User: The target is a heavy-metal-associated domain-containing protein from Azonexus.

Target sequence: MHRQLFKVGGLNDIHRMQMLTSAIQDLPSVTHIDISLESSEVDVEHGNFVSPEEILQAIVDAGFDAEYTAH

Starting nanobody, numbered sequentially along the chain: QVQLVESGGGSVQAGGSLRLSCAASGYTISNSVVAWFRQAPGKGDERVAVIDAASGSTNYADSVKGRFTISQDNAKNTVYLQMNSLKPEDTALYYCASEIFLEGGEIEWNWGQGTQVTVSS

Co-folded model of the target and the binder:
Amino acid sequence: MHRQLFKVGGLNDIHRMQMLTSAIQDLPSVTHIDISLESSEVDVEHGNFVSPEEILQAIVDAGFDAEYTAH
Amino acid sequence: QVQLVESGGGSVQAGGSLRLSCAASGYTISNSVVAWFRQAPGKGDERVAVIDAASGSTNYADSVKGRFTISQDNAKNTVYLQMNSLKPEDTALYYCASEIFLEGGEIEWNWGQGTQVTVSS
């Protein structure tokens, strides 16, 4: 099981948080998503059949700024 | 005994279609995430399509988007890859693999032997 942390711009309310959650949940092989509005971070647990690059692209495609960060 | 068996490969002219099957035995496919990979001679493996059988979520490689469709039939314990508008570049050994997420974060892996697809110009 892999975990990837992202710093995400544009997480400013619960509506935006729900949009982000849906965008990541639409990917296969995602098992857990934790979002912190305070730190503007999302932690994604996933299997081998989806890559961190695909997760990042889904976040960006949903209208957020995003970058990898250290766990 | 846990096993995945691919079928439906063959030779076809460019522009043609093929449907590959990945049949599971020894476990229920609806509890797994299933991917189709392909390996052309002298090249690394490419993950072409993924389905999360529990949620129905899918993802495709850019090289096959709009041409290939992954789907499942839980009654037959089988995942399919419908391949349309085939190109010579699609020539490869196609194999399926599955993973099941276990408690404690472990993953149970299975994969098949593959089925050859050859596309002539």

Advisor: All structures and binding outcomes here are computed predictions, not laboratory measurements.

User: The binder's Ser98, in CDR3, grazes target Phe49. What happens to binding when the binder carries p.Ser98Thr?

Advisor: Predicted binding improves, so this design becomes the incumbent, the base for the next substitution. Thr98 also only grazes Phe49, and binder Glu99 loses a hydrogen bond to target Asn48. The contacts don't explain the gain.

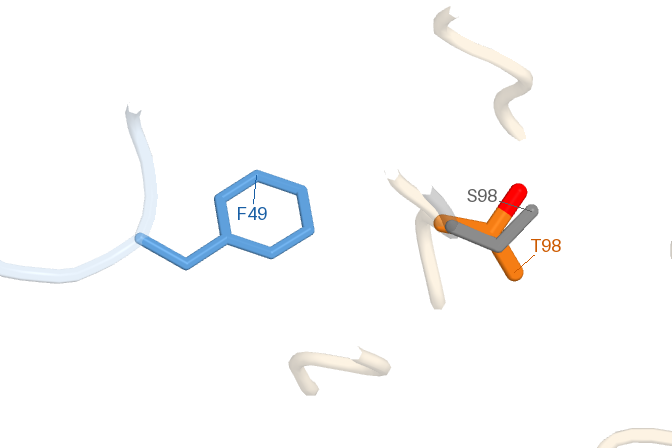
The p.Ser98Thr site, with the old side chain gray, the new one orange and target Phe49 blue. Each close-up shows one of several predicted models, with close polar atoms joined by dashes; the description keeps to bonds found in a majority of the models.

User: Binder Ala97, in CDR3, rests against target Phe49. Say whether p.Ala97Ile raises binding.

Advisor: It doesn't; it lowers predicted binding, and Ala97 stays. The complex is too uncertain to show new contacts, but a branched side chain may crowd the aromatic ring where a methyl group fits.

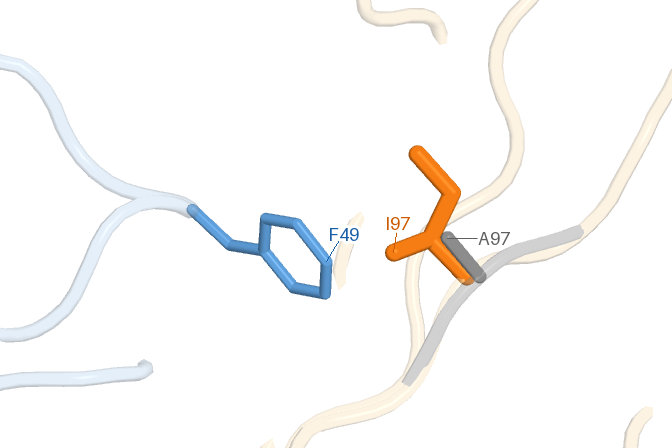
The p.Ala97Ile variant laid onto the earlier design's pose, beside target Phe49.

User: In CDR2, Ser57 hydrogen-bonds to the backbone of target Asp26 and touches target Pro28. Following p.Ser57Asp, how does the binder compare with the incumbent?

Advisor: It is predicted to bind worse and is set aside. No reliable arrangement emerges, though the added negative charge plausibly repels Asp26.

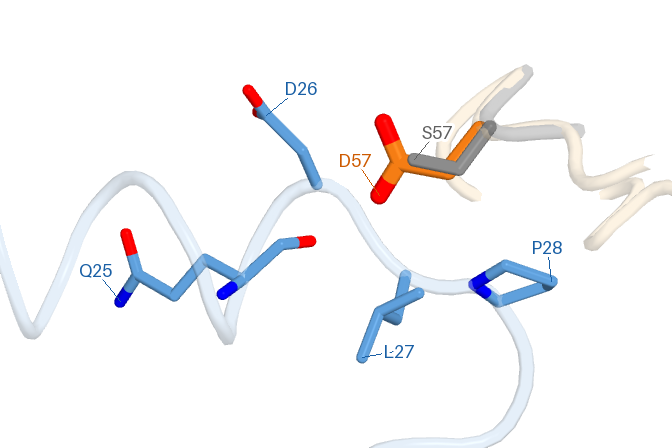
The p.Ser57Asp site with target Gln25, Asp26, Leu27 and Pro28.

User: Phe101, in CDR3, lies against target Met1, Thr31 and Gly47. If p.Phe101Leu were the only difference from the incumbent, would binding remain the same?

Advisor: No, it would be expected to decrease sharply, so Phe101 stays. Leucine's placement is uncertain. It is hydrophobic too, but may lack the broad, flat face needed to span this patch.

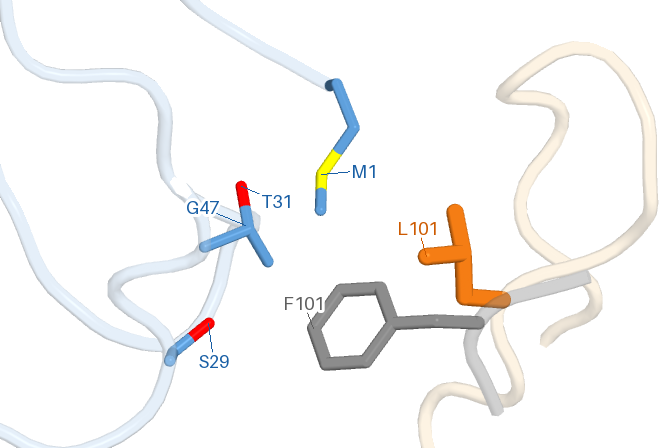
The p.Phe101Leu site with target Met1, Ser29, Thr31 and Gly47.

User: Is binding worse or better with p.Phe101Pro, which replaces that same ring against target Met1, Thr31 and Gly47?

Advisor: Far worse in the prediction, and the incumbent stands. There is no dependable model of the contacts, but proline removes the aromatic surface and restricts the backbone, which could also distort CDR3.

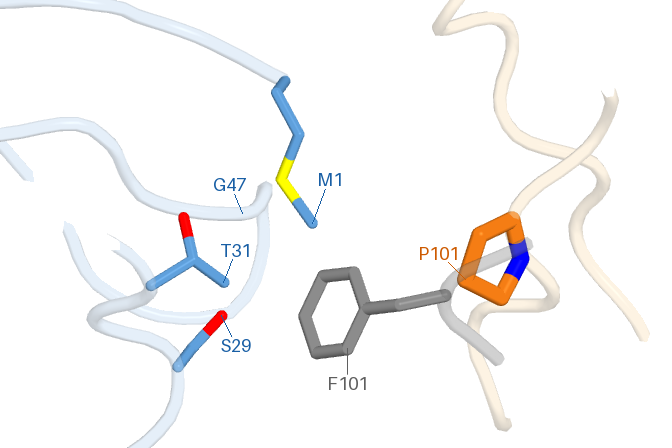
Target Met1, Ser29, Thr31 and Gly47 around p.Phe101Pro.

User: Ile107, in CDR3, brushes target Met1, Gly47 and Asn48. Is complex formation favoured or disfavoured by p.Ile107Asn?

Advisor: Strongly disfavoured, as modelled, so Ile107 is kept. The variant has no clear docking position, and such light contacts hardly explain so large a loss. Perhaps isoleucine's nonpolar bulk supports the loop in a way a polar amide cannot.

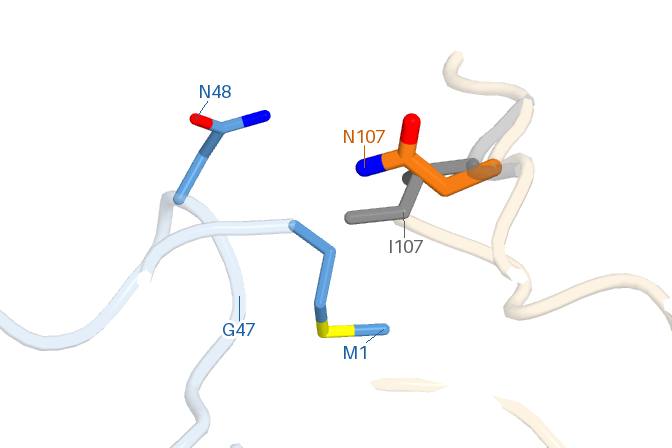
The p.Ile107Asn site with target Met1, Gly47 and Asn48.

User: Binder Ser57 still bonds to the target's Asp26 backbone and touches its Pro28. What happens to binding with p.Ser57Ala?

Advisor: Predicted binding improves, and Ala57 joins Thr98 in the incumbent. Alanine gives up the hydrogen bond but nestles against target Asp26, Leu27 and Pro28. A hydroxyl must shed water to enter an interface, so a snug methyl group may be the better bargain here.

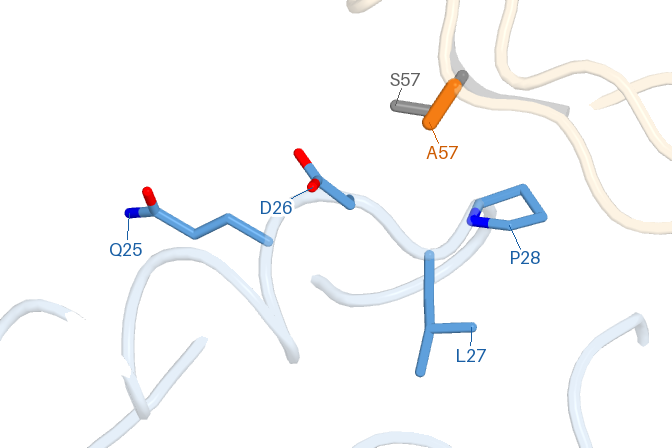
Target Gln25, Asp26, Leu27 and Pro28 around p.Ser57Ala.

User: Binder Phe101 still covers target Met1, Thr31 and Gly47. Say whether p.Phe101Tyr raises binding.

Advisor: It doesn't; computed binding falls, and Phe101 stays. Tyrosine keeps Met1 and Thr31 and hydrogen-bonds to target Ser29, but loses Gly47. Binder Glu99 gains packing and a hydrogen bond with target Asn48, while binder Ala97 loses its packing against target Phe49. Accommodating the hydroxyl may shift the fit at a cost the new bonds don't repay.

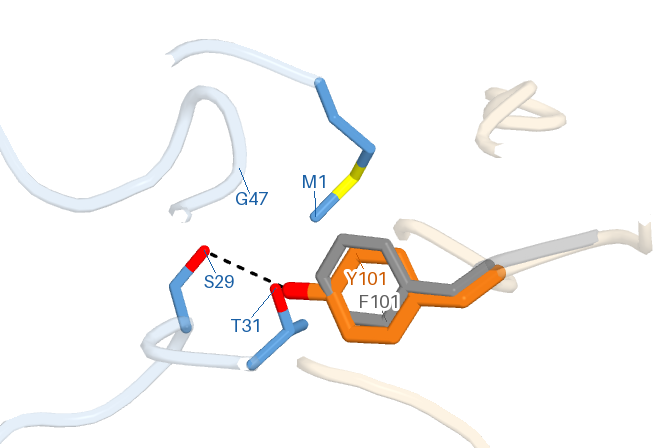
The p.Phe101Tyr site with target Met1, Ser29, Thr31 and Gly47.

User: Gly105, in CDR3, just reaches target Met1. Following p.Gly105Lys, how does the binder compare with the incumbent?

Advisor: It is predicted to bind far worse and is dropped. Lys105 forms a salt bridge with target Glu45, and binder Glu99 again gains packing and a hydrogen bond with target Asn48, so the contacts don't account for the loss. The loop may need a backbone shape that glycine adopts more easily.

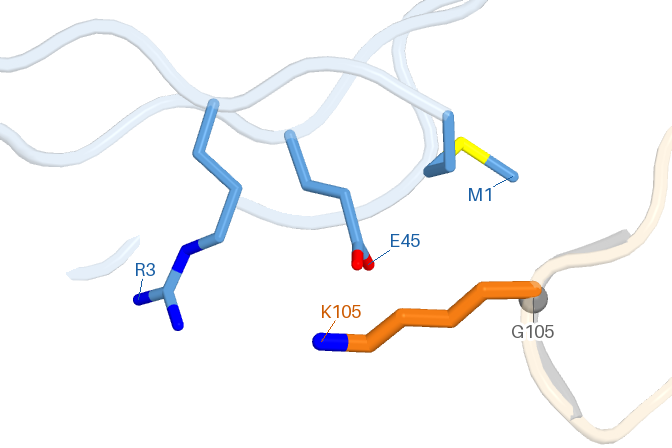
The p.Gly105Lys site with target Met1, Arg3 and Glu45.

User: Asp52, in CDR2, touches target Pro28 and hydrogen-bonds to the backbone of target Ser29. If p.Asp52Asn were the only change, would binding remain the same?

Advisor: No, predicted binding would decrease greatly, so Asp52 remains. The new contacts cannot be assigned with confidence. Since the side chains are similar in size, the carboxylate may simply be the better partner for that backbone.

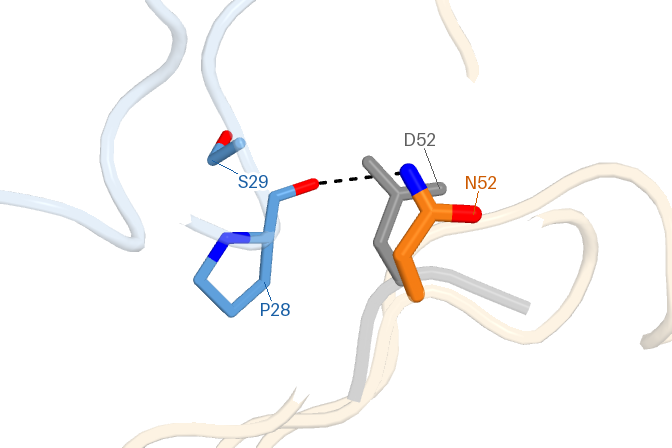
The p.Asp52Asn site with target Pro28 and Ser29.

User: Binder Ala57 sits against target Asp26, Leu27 and Pro28. Is binding worse or better with p.Ala57Thr?

Advisor: Worse, by prediction, and Ala57 is retained. Threonine reaches Asp26 and Pro28 but loses Leu27, suggesting that its branched side chain cannot settle as closely.

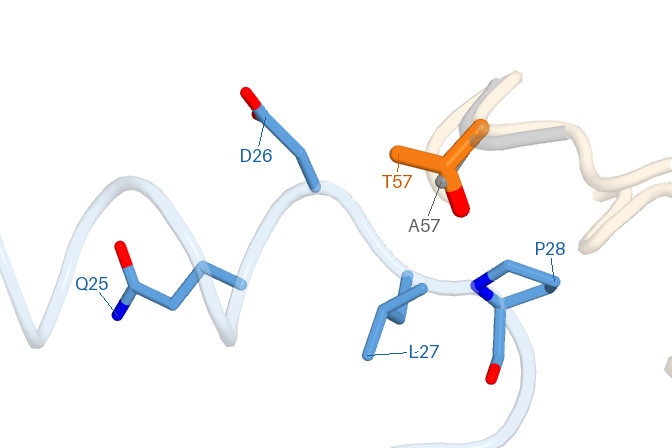
The p.Ala57Thr site with target Gln25, Asp26, Leu27 and Pro28.

User: With Ala57 now in the binder, its Phe101 meets target Met1, Thr31 and Gly47 as before. Is complex formation favoured or disfavoured by p.Phe101Leu in this background?

Advisor: Strongly disfavoured again in the prediction, so the incumbent holds. Leucine retains only Met1. Binder Glu99 loses its hydrogen bond to target Ser29, while gaining one, plus packing, with target Asn48. This supports the idea that leucine cannot span the patch.

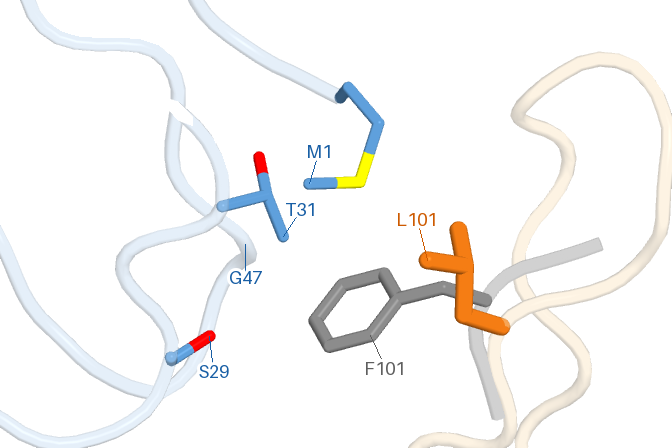
Target Met1, Ser29, Thr31 and Gly47 around p.Phe101Leu.

User: What happens to binding when p.Ala57Glu replaces the methyl group lying against target Asp26, Leu27 and Pro28?

Advisor: Predicted binding deteriorates severely, and Ala57 stays. No trustworthy complex emerges. Like aspartate, glutamate would put negative charge near Asp26, and it adds more bulk to a spot that seems tight.

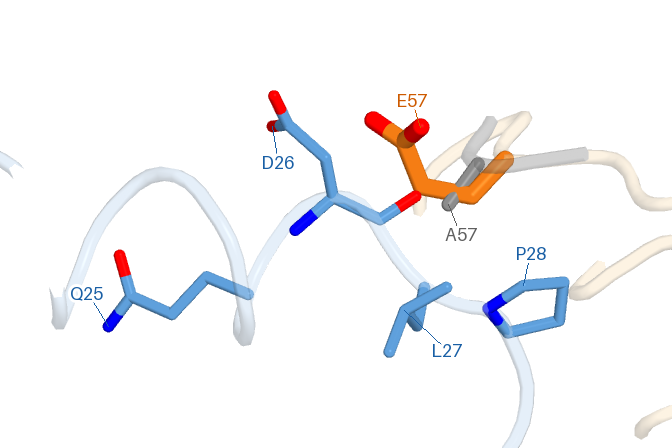
The p.Ala57Glu site with target Gln25, Asp26, Leu27 and Pro28.

User: Say whether p.Phe101Asn, replacing the ring that covers target Met1, Thr31 and Gly47, raises binding.

Advisor: It doesn't; it lowers modelled binding steeply, and Phe101 is kept. The bound geometry is unresolved, but a small polar amide is unlikely to replace the ring's packing surface.

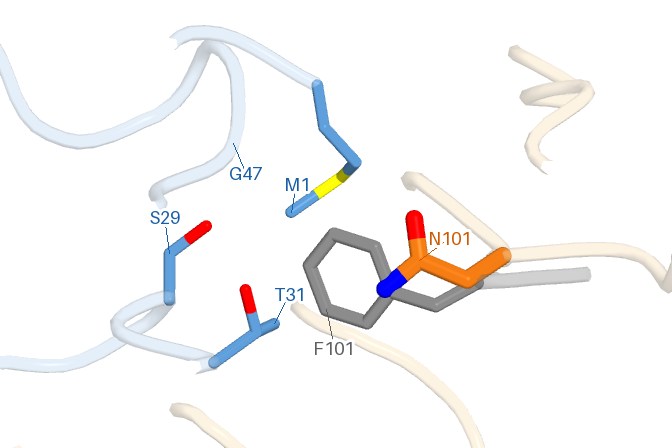
The p.Phe101Asn site with target Met1, Ser29, Thr31 and Gly47.

User: Trp109, in CDR3, leans on target Asn48. Following p.Trp109Glu, how does the binder compare with the incumbent?

Advisor: It is predicted to bind far better, and Glu109 joins Ala57 and Thr98 in the incumbent. Glutamate hydrogen-bonds to Asn48, and binder Ile107 now presses against target Gly47. A carboxylate probably suits the asparagine amide better than a bulky indole does, and removing that bulk may let the loop settle closer.

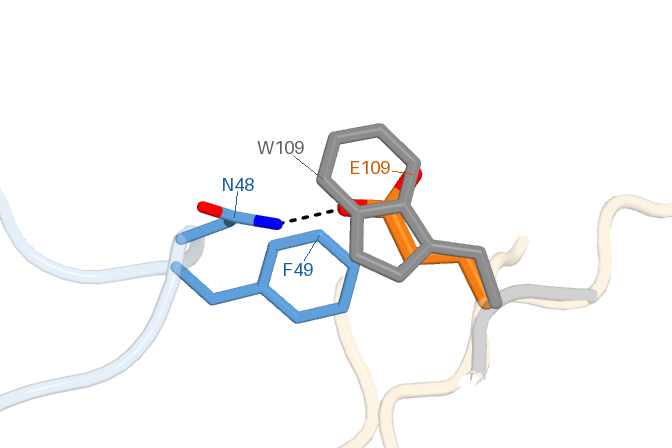
The p.Trp109Glu site with target Asn48 and Phe49.

User: The binder's Val50, in CDR2, contacts target Pro28 and Phe49. If p.Val50Tyr were the only difference from the incumbent, would binding remain the same?

Advisor: No, it would be expected to fall heavily, so valine stays. The variant cannot be placed reliably. Tyrosine is probably too large for the space beside those target rings.

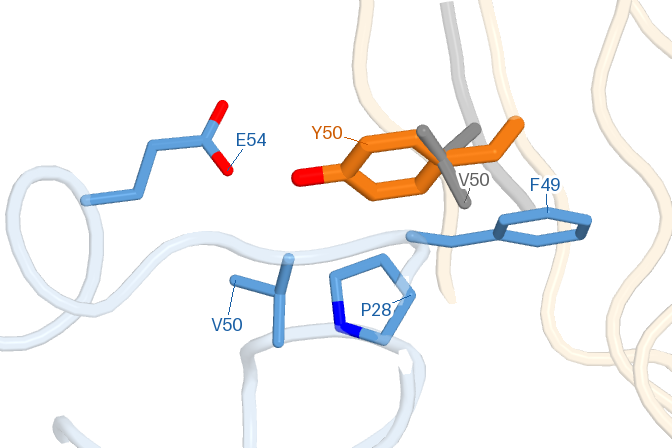
The binder's p.Val50Tyr site with the target's Pro28, Phe49, Val50 and Glu54.

User: Binder Asp52 still touches target Pro28 and bonds to the target's Ser29 backbone. Is binding worse or better with p.Asp52Asn now that the binder has Glu109?

Advisor: Worse, as computed, though less drastically than in the earlier trial, and Asp52 remains. Asn52 touches Pro28 and bonds to its backbone instead of Ser29's. Binder Val33 gains packing with target Pro28, as does binder Glu109 with target Asn48. However, binder Ala57 loses target Leu27, and binder Asn59 loses its hydrogen bond to target Glu54. An amide can donate a hydrogen bond, and the switch of partner may pull CDR2 out of position.

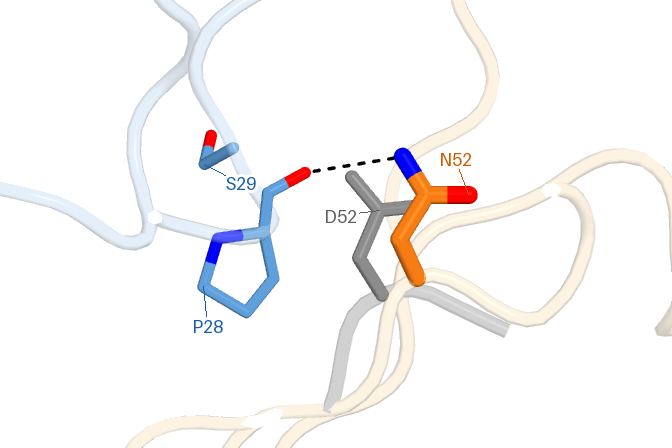
Target Pro28 and Ser29 beside p.Asp52Asn.

User: Binder Thr98 only skims target Phe49. Is complex formation favoured or disfavoured by p.Thr98Ser?

Advisor: Neither; predicted binding is about the same, and the incumbent keeps Thr98. Serine skims Phe49 too. Threonine's earlier advantage seems to depend on the rest of the binder, for reasons the contacts don't reveal.

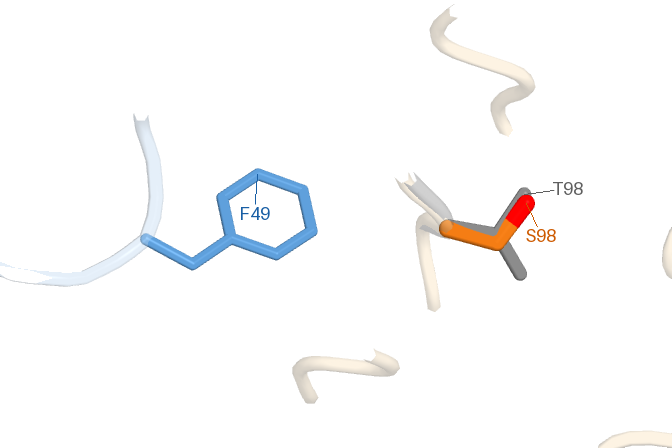
The p.Thr98Ser site with target Phe49.

User: Which design is best overall?

Advisor: The one carrying p.Ser57Ala, p.Ser98Thr and p.Trp109Glu. It is predicted to bind far better than the starting nanobody, and its interface is modelled with confidence.

Final sequence: QVQLVESGGGSVQAGGSLRLSCAASGYTISNSVVAWFRQAPGKGDERVAVIDAASGATNYADSVKGRFTISQDNAKNTVYLQMNSLKPEDTALYYCATEIFLEGGEIEENWGQGTQVTVSS

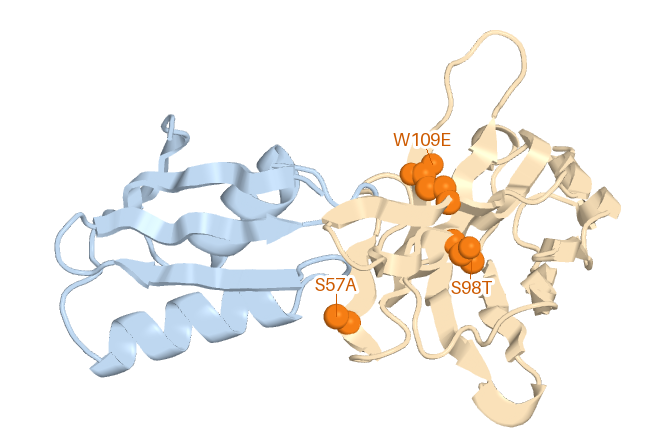
The whole final complex, with the target pale blue, the binder pale orange and the side chains that differ from the start as orange spheres.

User: What does this target want from a binder?

Advisor: The predictions favour a close fit around target Phe49 and Pro28. Binder Val33, Ala35, Phe37, Arg47, Val50, Ala97 and Glu99 surround Phe49, and positions 50 and 97 do better with their small nonpolar side chains than with the larger ones tried. Binder Arg47 and Asn59 make polar contacts with target Glu54, as binder Glu99 does with target Ser29 and the Asn48 backbone, though no trial substitutes them.

In the binder's CDR2, the predictions favour aspartate at 52 and a small, uncharged alanine at 57. In CDR3, they favour phenylalanine's plain aromatic ring at 101, glycine at 105, nonpolar isoleucine at 107 and glutamate at 109 to hydrogen-bond with target Asn48. Position 98 accepts serine or threonine in the final design.

They argue against acidic residues at binder position 57, extra bulk beside target Phe49, and giving up the binder's Phe101 or Gly105 for a new hydrogen bond or salt bridge.